Designing a minibinder against a bacterial DUF4334 domain-containing protein

The starting design was a 75-residue minibinder, two helices joined by an acidic stretch, lying across a largely hydrophobic face of a bacterial DUF4334 domain-containing protein. All structures and binding effects described here were computed, not measured.

Target: MAKRTLKDLAGLSTAELEKIFSAGKTPDFEKLNGWEFKGYNVPFFAKLLGIKKFKKGFYLRDGEPRGYNIPIYQNSIDEPWRCRPVDHNPKRFGFYSVKVVKSGELESKEPGALILNYADGKNLPWEGSFLRDYLKQVDPDNDDLFLGKAYSAVGPFRIMPSFFILERDRQAPTPVQEK

Starting design: DAEKIMRALILLAKLQFKLSKIGMELYVKSDDDDDDDDDDDDDDEKMRKIIAKLMSIIEKIMDKLAKKLLKAMKQ

In silico complex, binder last:
């Protein structure tokens, strides 16, 4: 009984990913806190950004759930995710708040997901302040695999959805230093 | 109409992503062991500021279009 992996999801169509995302479970932030995850953009989104690989990490600030992104040297999906500039001291950018999406709120585009809200991260526009990521756990018994759906936010609208995949990697090697 | 406004928003969002890539690369520029240009940091900072200004303008345009889209949807 092999668990599904990041590579398994990366081979799926958009329609298949939509089904998986809709059926996904709300991630438990306590199991995300203090960990870093390998990230992979699906082929269309990767072409738009010119970036296939990244990492995300999660932490608490004064009891508040938050996270960040780590830039990765680009290589094939079968090669290691190597942090820029180095693994033991990665750069971190694109900070965000983390909350459970509740129905009936302005941010209720994807009910039951965690929203990663870059507007709450003191980001410059090029750091993605316009982004809203919605994250769900793919399989109920697999706390290591997640599917994300990124949107551009414009007022109440969420446009141009794109999928990415997260797979648990390691505990964060250094404390988070916010800007 | 609403469809034309939505298409414009999508094109502007694509531009946001392309400019974000450029800004991110300037931020995470590798200081490999062979850095032969000692004046790059100042030029990179100026370019990041230009990108931020361009994206701010795009954001304002998108906000105007979003307001028009809301009006079109209330009819």

The first helix made most of the contacts, running from the target's Ile159 and Met160, past Phe45, Leu49 and Phe130, to Arg84 and Lys91. The second lay along the target's Pro125, Trp126, Val154 and Phe157. Each mutant was built on the best design so far, the template, and compared with it.

1. The first mutant had alanine in place of Met6, a first-helix residue resting on the target's Ile159. The swap was predicted to be neutral for binding and was not kept. Alanine made no lasting contact, so the methionine's contribution was probably small.

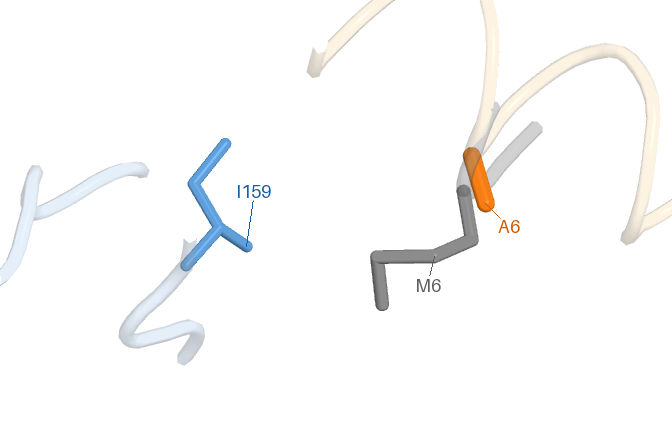
Alanine in place of Met6 near the target's Ile159, with the old side chain gray, the new one orange and the target blue. In every panel, a dashed line is a polar contact in that particular model; only those that persist from model to model count as bonds in the text.

2. Methionine went in place of Lys14, which lay against the target's Leu48 and Met160. The resulting binder was predicted to grip just as firmly as the template, which stayed. Methionine touched the same residues, suggesting that lysine's hydrocarbon stem already did that job.

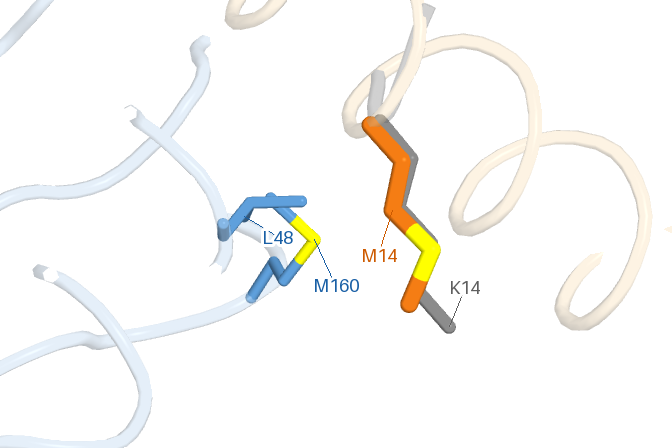
Methionine in place of Lys14, with the target's Leu48 and Met160.

3. This mutant combined isoleucine in place of Leu19, alanine in place of Tyr27 and leucine in place of Met62. Leu19 had grazed the target's Trp126, Tyr27 had leaned on Trp126 and Lys91 with a backbone hydrogen bond to the latter, and Met62, in the second helix, had touched Val154. Predicted binding was weaker than the template's, and the mutant was dropped. Leu62 still met the target's Val154, but Ile19 made no stable contact and Ala27 only brushed the tyrosine's partners. Thinner packing may explain the loss, though no one swap could be blamed.

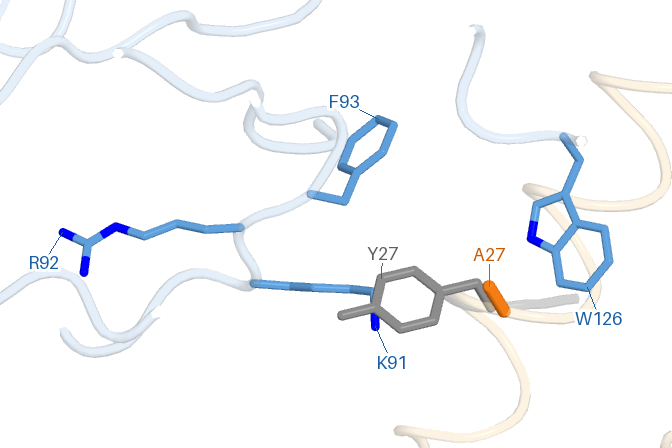
Alanine in place of Tyr27, with the target's Lys91, Arg92, Phe93 and Trp126.

4. Next came serine in place of Tyr27, again the ring beside the target's Lys91 and Trp126. With this swap the target was expected to be held equally tightly, so the template stood. Serine hydrogen-bonded to the target's Trp126, as did the binder's Ser20 and Gly23, perhaps compensating for the missing ring.

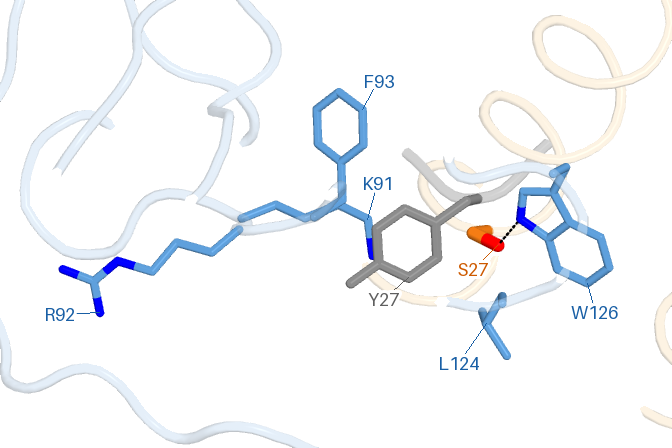
Serine in place of Tyr27, with the target's Lys91, Phe93 and Trp126.

5. Glutamate went in place of Ser56, a second-helix residue with no regular target contact. The modeled complex suggested tighter binding, and this mutant became the template. Glu56 made no steady contact either, so the contacts did not directly explain the gain. The binder's Ser20 picked up a hydrogen bond to the backbone of the target's Trp126, but that had also appeared in mutants 3 and 4. Glutamate favors helices more than serine does and may have steadied the fold.

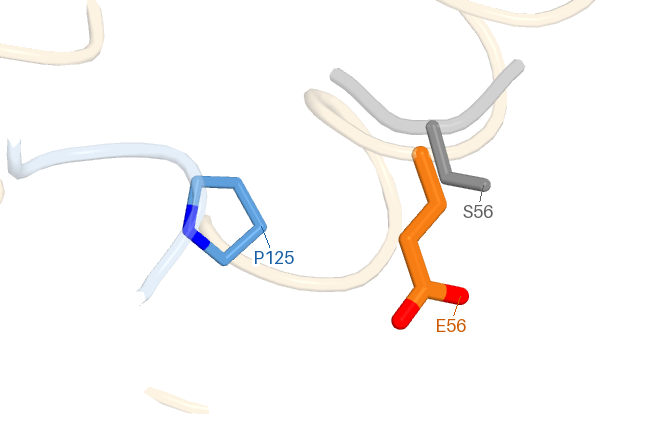
Glutamate in place of Ser56, with the target's Pro125.

6. Tryptophan went in place of Phe17, which sat mid-helix among the target's Phe45, Leu48, Leu49, Phe130, Leu131 and Met160. The swap was computed to be neutral and was set aside. The larger ring gave up the target's Phe45 and Leu48 but hydrogen-bonded to Ser152, apparently an even trade.

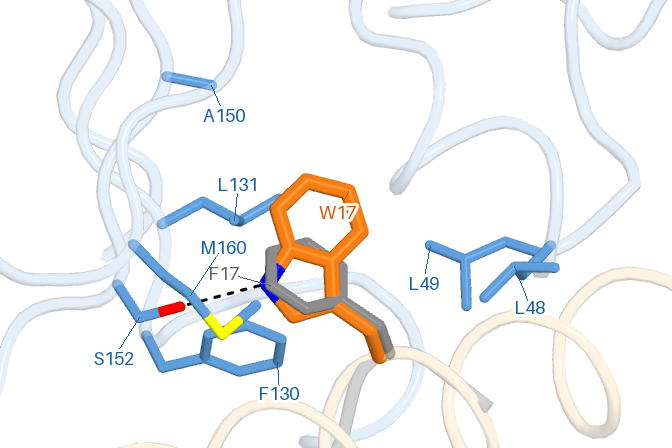
Tryptophan in place of Phe17, with the target's Leu49, Phe130, Leu131, Ser152 and Met160.

7. This mutant had valine in place of Ala13, tyrosine in place of Phe17 and serine in place of Leu69. Ala13 had touched the target's Met160, Phe17 the hydrophobic cluster, and Leu69 the ring of Phe157. The binder was predicted to grip less firmly than the template and was discarded. Val13 added the target's Ser152 and Ile159, Tyr17 lost Met160, and Ser69 stayed against Phe157. The binder's Ser20 hydrogen bond and the salt bridge from its Glu25 to the target's Arg84 both disappeared. Placing hydroxyls against greasy surfaces may have been costly, but the swaps were not separated.

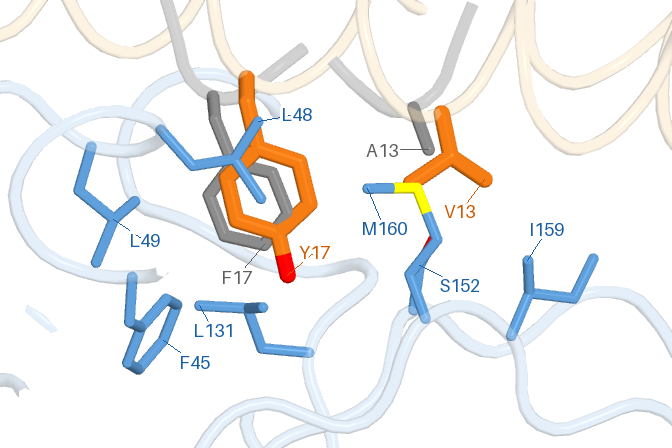
Tyrosine in place of Phe17 and valine in place of Ala13, with the target's Phe45, Leu49, Ser152, Ile159 and Met160.

8. Here alanine went in place of Met24, lysine in place of Glu25 and alanine in place of Leu70. Met24 had nestled against the target's Ile51, Phe93 and Trp126, Glu25 had paired with Arg84, and Leu70 had covered Pro156 and Phe157. Predicted binding was far weaker than the template's, and none of this was kept. Ala24 scarcely reached the target's Trp126, Lys25 found no partner, and Ala70 retained only Phe157. Stripping hydrophobic bulk while reversing a charge near an arginine probably did the damage.

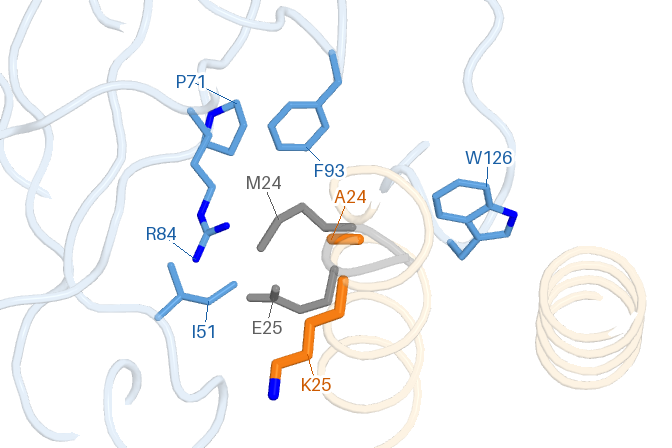
Alanine in place of Met24 and lysine in place of Glu25, with the target's Ile51, Arg84, Phe93 and Trp126.

9. The next mutant had tyrosine in place of Met24, isoleucine in place of Glu25 and serine in place of Tyr27, all facing the target's loops around Phe93, Arg84 and Lys91. The target was expected to be held more weakly, so the template remained. Tyr24 reached the target's Pro71 but left Trp126, Ser27 hydrogen-bonded to Lys91, and Ile25 made no steady contact. Losing the salt bridge was a plausible cause, though it was not tested alone.

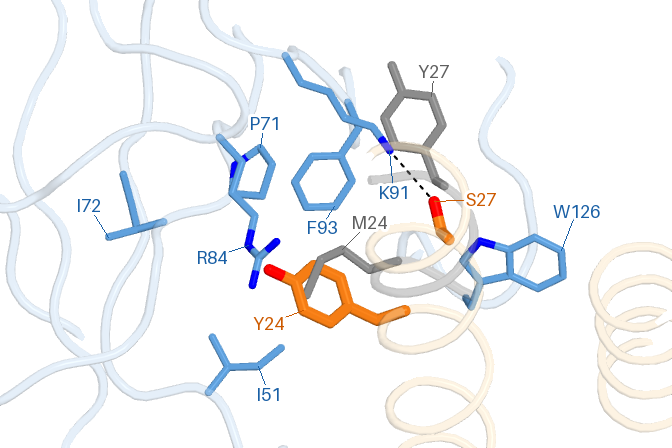
Tyrosine in place of Met24 and serine in place of Tyr27, with the target's Ile51, Pro71, Lys91 and Phe93.

10. This mutant had asparagine in place of Ala13, tyrosine in place of Met24 and methionine in place of Arg48. Ala13 had touched the target's Met160 and Met24 its Ile51, Phe93 and Trp126, while Arg48, in the second helix, had no lasting contact in this template. The model suggested tighter binding, and all the swaps passed into the new template. Asn13 hydrogen-bonded to the target's Ser152 and met Ile159, Tyr24 added Pro71 to the methionine's partners, and Met48 settled on Trp126. The binder's Asp31 also formed a salt bridge with the target's Arg84. Fuller hydrophobic cover and new polar pairings probably helped, but the credit belonged to the set.

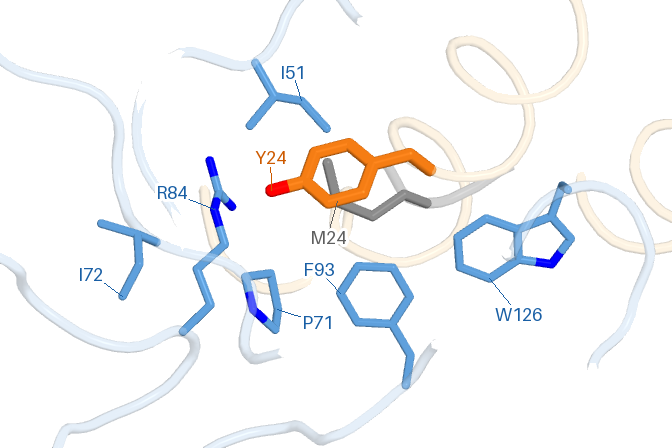
Tyrosine in place of Met24, with the target's Ile51, Pro71, Phe93 and Trp126.

11. Glutamine went in place of Asn13, alanine in place of Lys14 and glutamate in place of Tyr27. Asn13 had bonded to the target's Ser152, Lys14 had touched Met160, and Tyr27 had engaged Lys91, Arg92, Phe93 and Trp126. The combination was predicted to be unfavorable and was dropped. Gln13 kept the hydrogen bond, while Ala14 hardly reached the target's Met160. Glu27 paired with the target's Lys91 but sat near its Glu127, and that repulsion may have contributed.

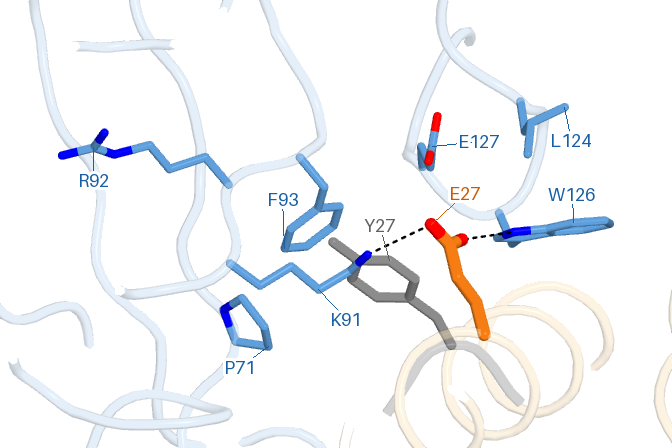
Glutamate in place of Tyr27, with the target's Lys91, Trp126 and Glu127.

12. Glutamate went in place of Leu70, which lay on the target's Pro156 and Phe157 near the end of the second helix. The mutant was predicted to grip just as firmly as the template and was not adopted. Glutamate kept both contacts, presumably using its stem and leaving the charge in solvent.

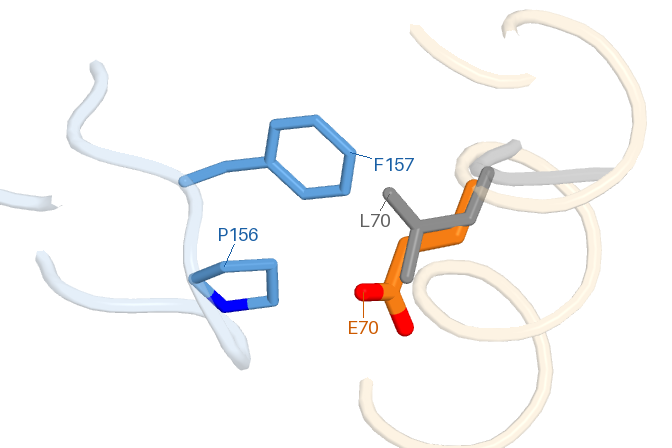
Glutamate in place of Leu70, with the target's Pro156 and Phe157.

13. This mutant had leucine in place of Phe17, the ring in the target's hydrophobic cluster. Its computed binding was on par with the template's, and phenylalanine stayed. Leucine kept the target's Phe45, Leu49 and Phe130 but lost Leu48 and Leu131. Given the tryptophan result, the site seemed to accept hydrophobic side chains of varied size.

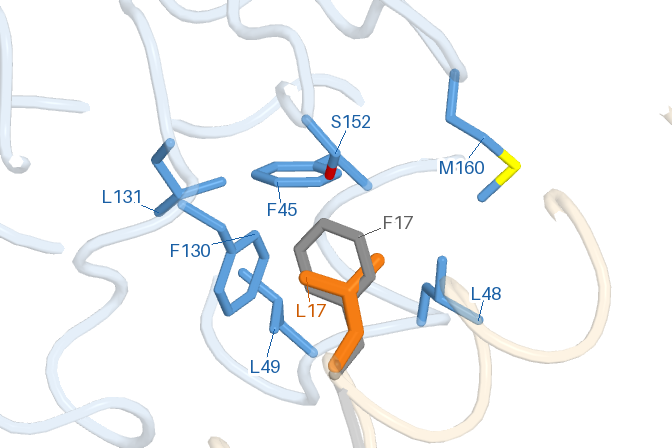
Leucine in place of Phe17, with the target's Phe45, Leu48, Leu49, Phe130 and Leu131.

14. Valine went in place of Ile57, a second-helix residue without a steady target contact. The target was expected to be held equally tightly, and the template was retained. Valine also stayed clear of the interface, so this small trim probably mattered little.

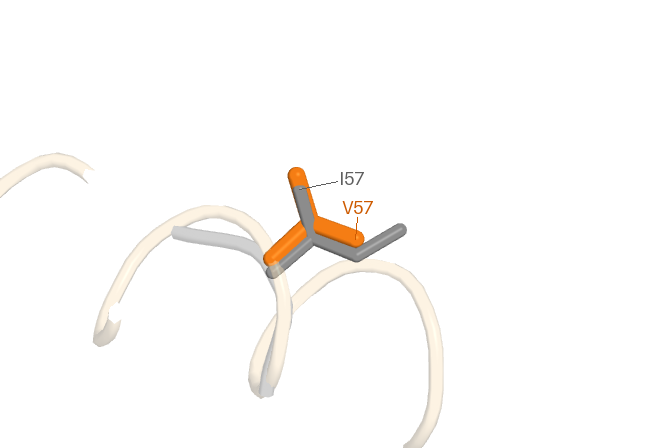
Valine in place of Ile57, with no target residue close enough to draw.

15. Leucine went in place of Asn13, which hydrogen-bonded to the target's Ser152 and touched Ile159. The model suggested looser binding, so asparagine stayed. Leucine added the target's Val154 and Met160 but could not make the hydrogen bond, and the binder's nearby Lys14 and Gln16 lost contacts. This single swap suggested that a compact polar group suited the spot better than hydrophobic bulk.

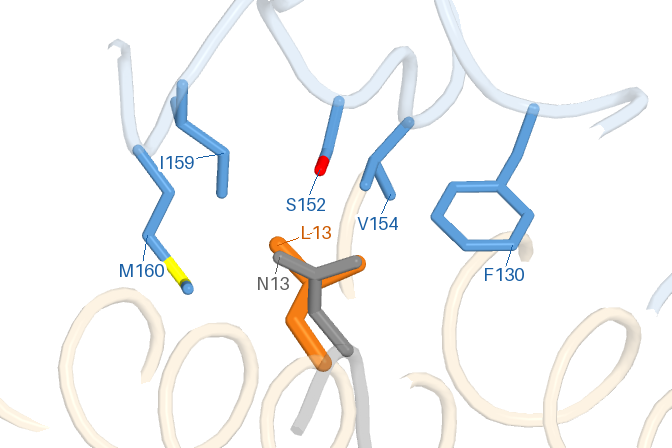
Leucine in place of Asn13, with the target's Ser152, Val154, Ile159 and Met160.

16. Aspartate went in place of Ala52, a second-helix residue against the target's Pro125. The swap was predicted to be neutral and was not kept. Aspartate retained that contact and hydrogen-bonded to the backbone of the target's Trp126, a gain perhaps offset by the cost of desolvating its charge.

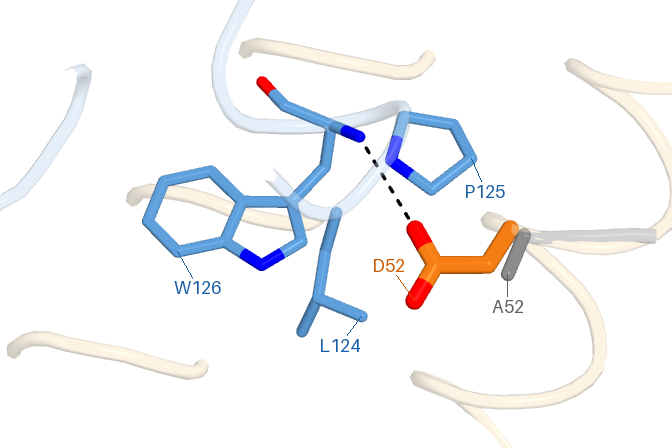
Aspartate in place of Ala52, with the target's Pro125 and Trp126.

The best design was mutant 10, carrying Asn13, Tyr24, Met48 and Glu56. It was predicted to bind far better than the start, with a confidently modeled interface.

Final design: DAEKIMRALILLNKLQFKLSKIGYELYVKSDDDDDDDDDDDDDDEKMMKIIAKLMEIIEKIMDKLAKKLLKAMKQ

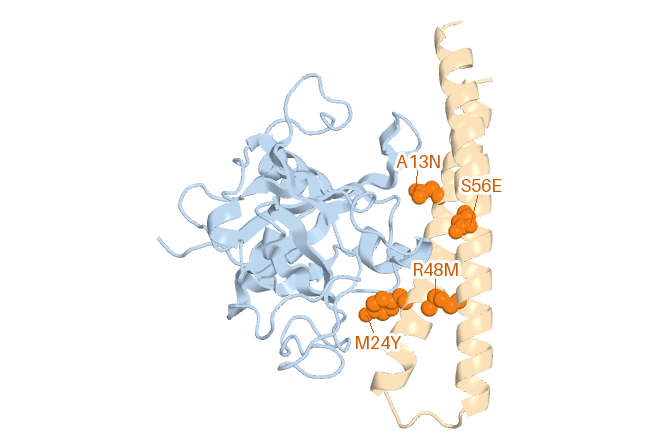
The final complex, with the target pale blue, the binder pale orange and the changed side chains as orange spheres.

The predictions favored a hydrophobic binder face with well-placed polar partners. Position 17 anchored it among the target's Phe45, Leu49 and Phe130, where phenylalanine, tryptophan and leucine served about equally. Position 13 favored asparagine, bonded to the target's Ser152. The best design also had tyrosine at 24 against the target's Ile51, Pro71 and Phe93, Ser20 and Met48 at its Trp126, and Asp31 and Asp32 paired with its Arg84. Nonpolar binder residues at 62, 66, 69 and 73 covered the target's Val154 and Phe157, and glutamate was favored at 56 despite making no steady contact. Positions 6, 14, 27, 52, 57 and 70 each tolerated a single swap.

The clearest thing to avoid was leucine at 13. Alanine at 24, removal of the acid at 25, and alanine or glutamate at 27 were also suspect, though they appeared only in combinations predicted to bind more weakly.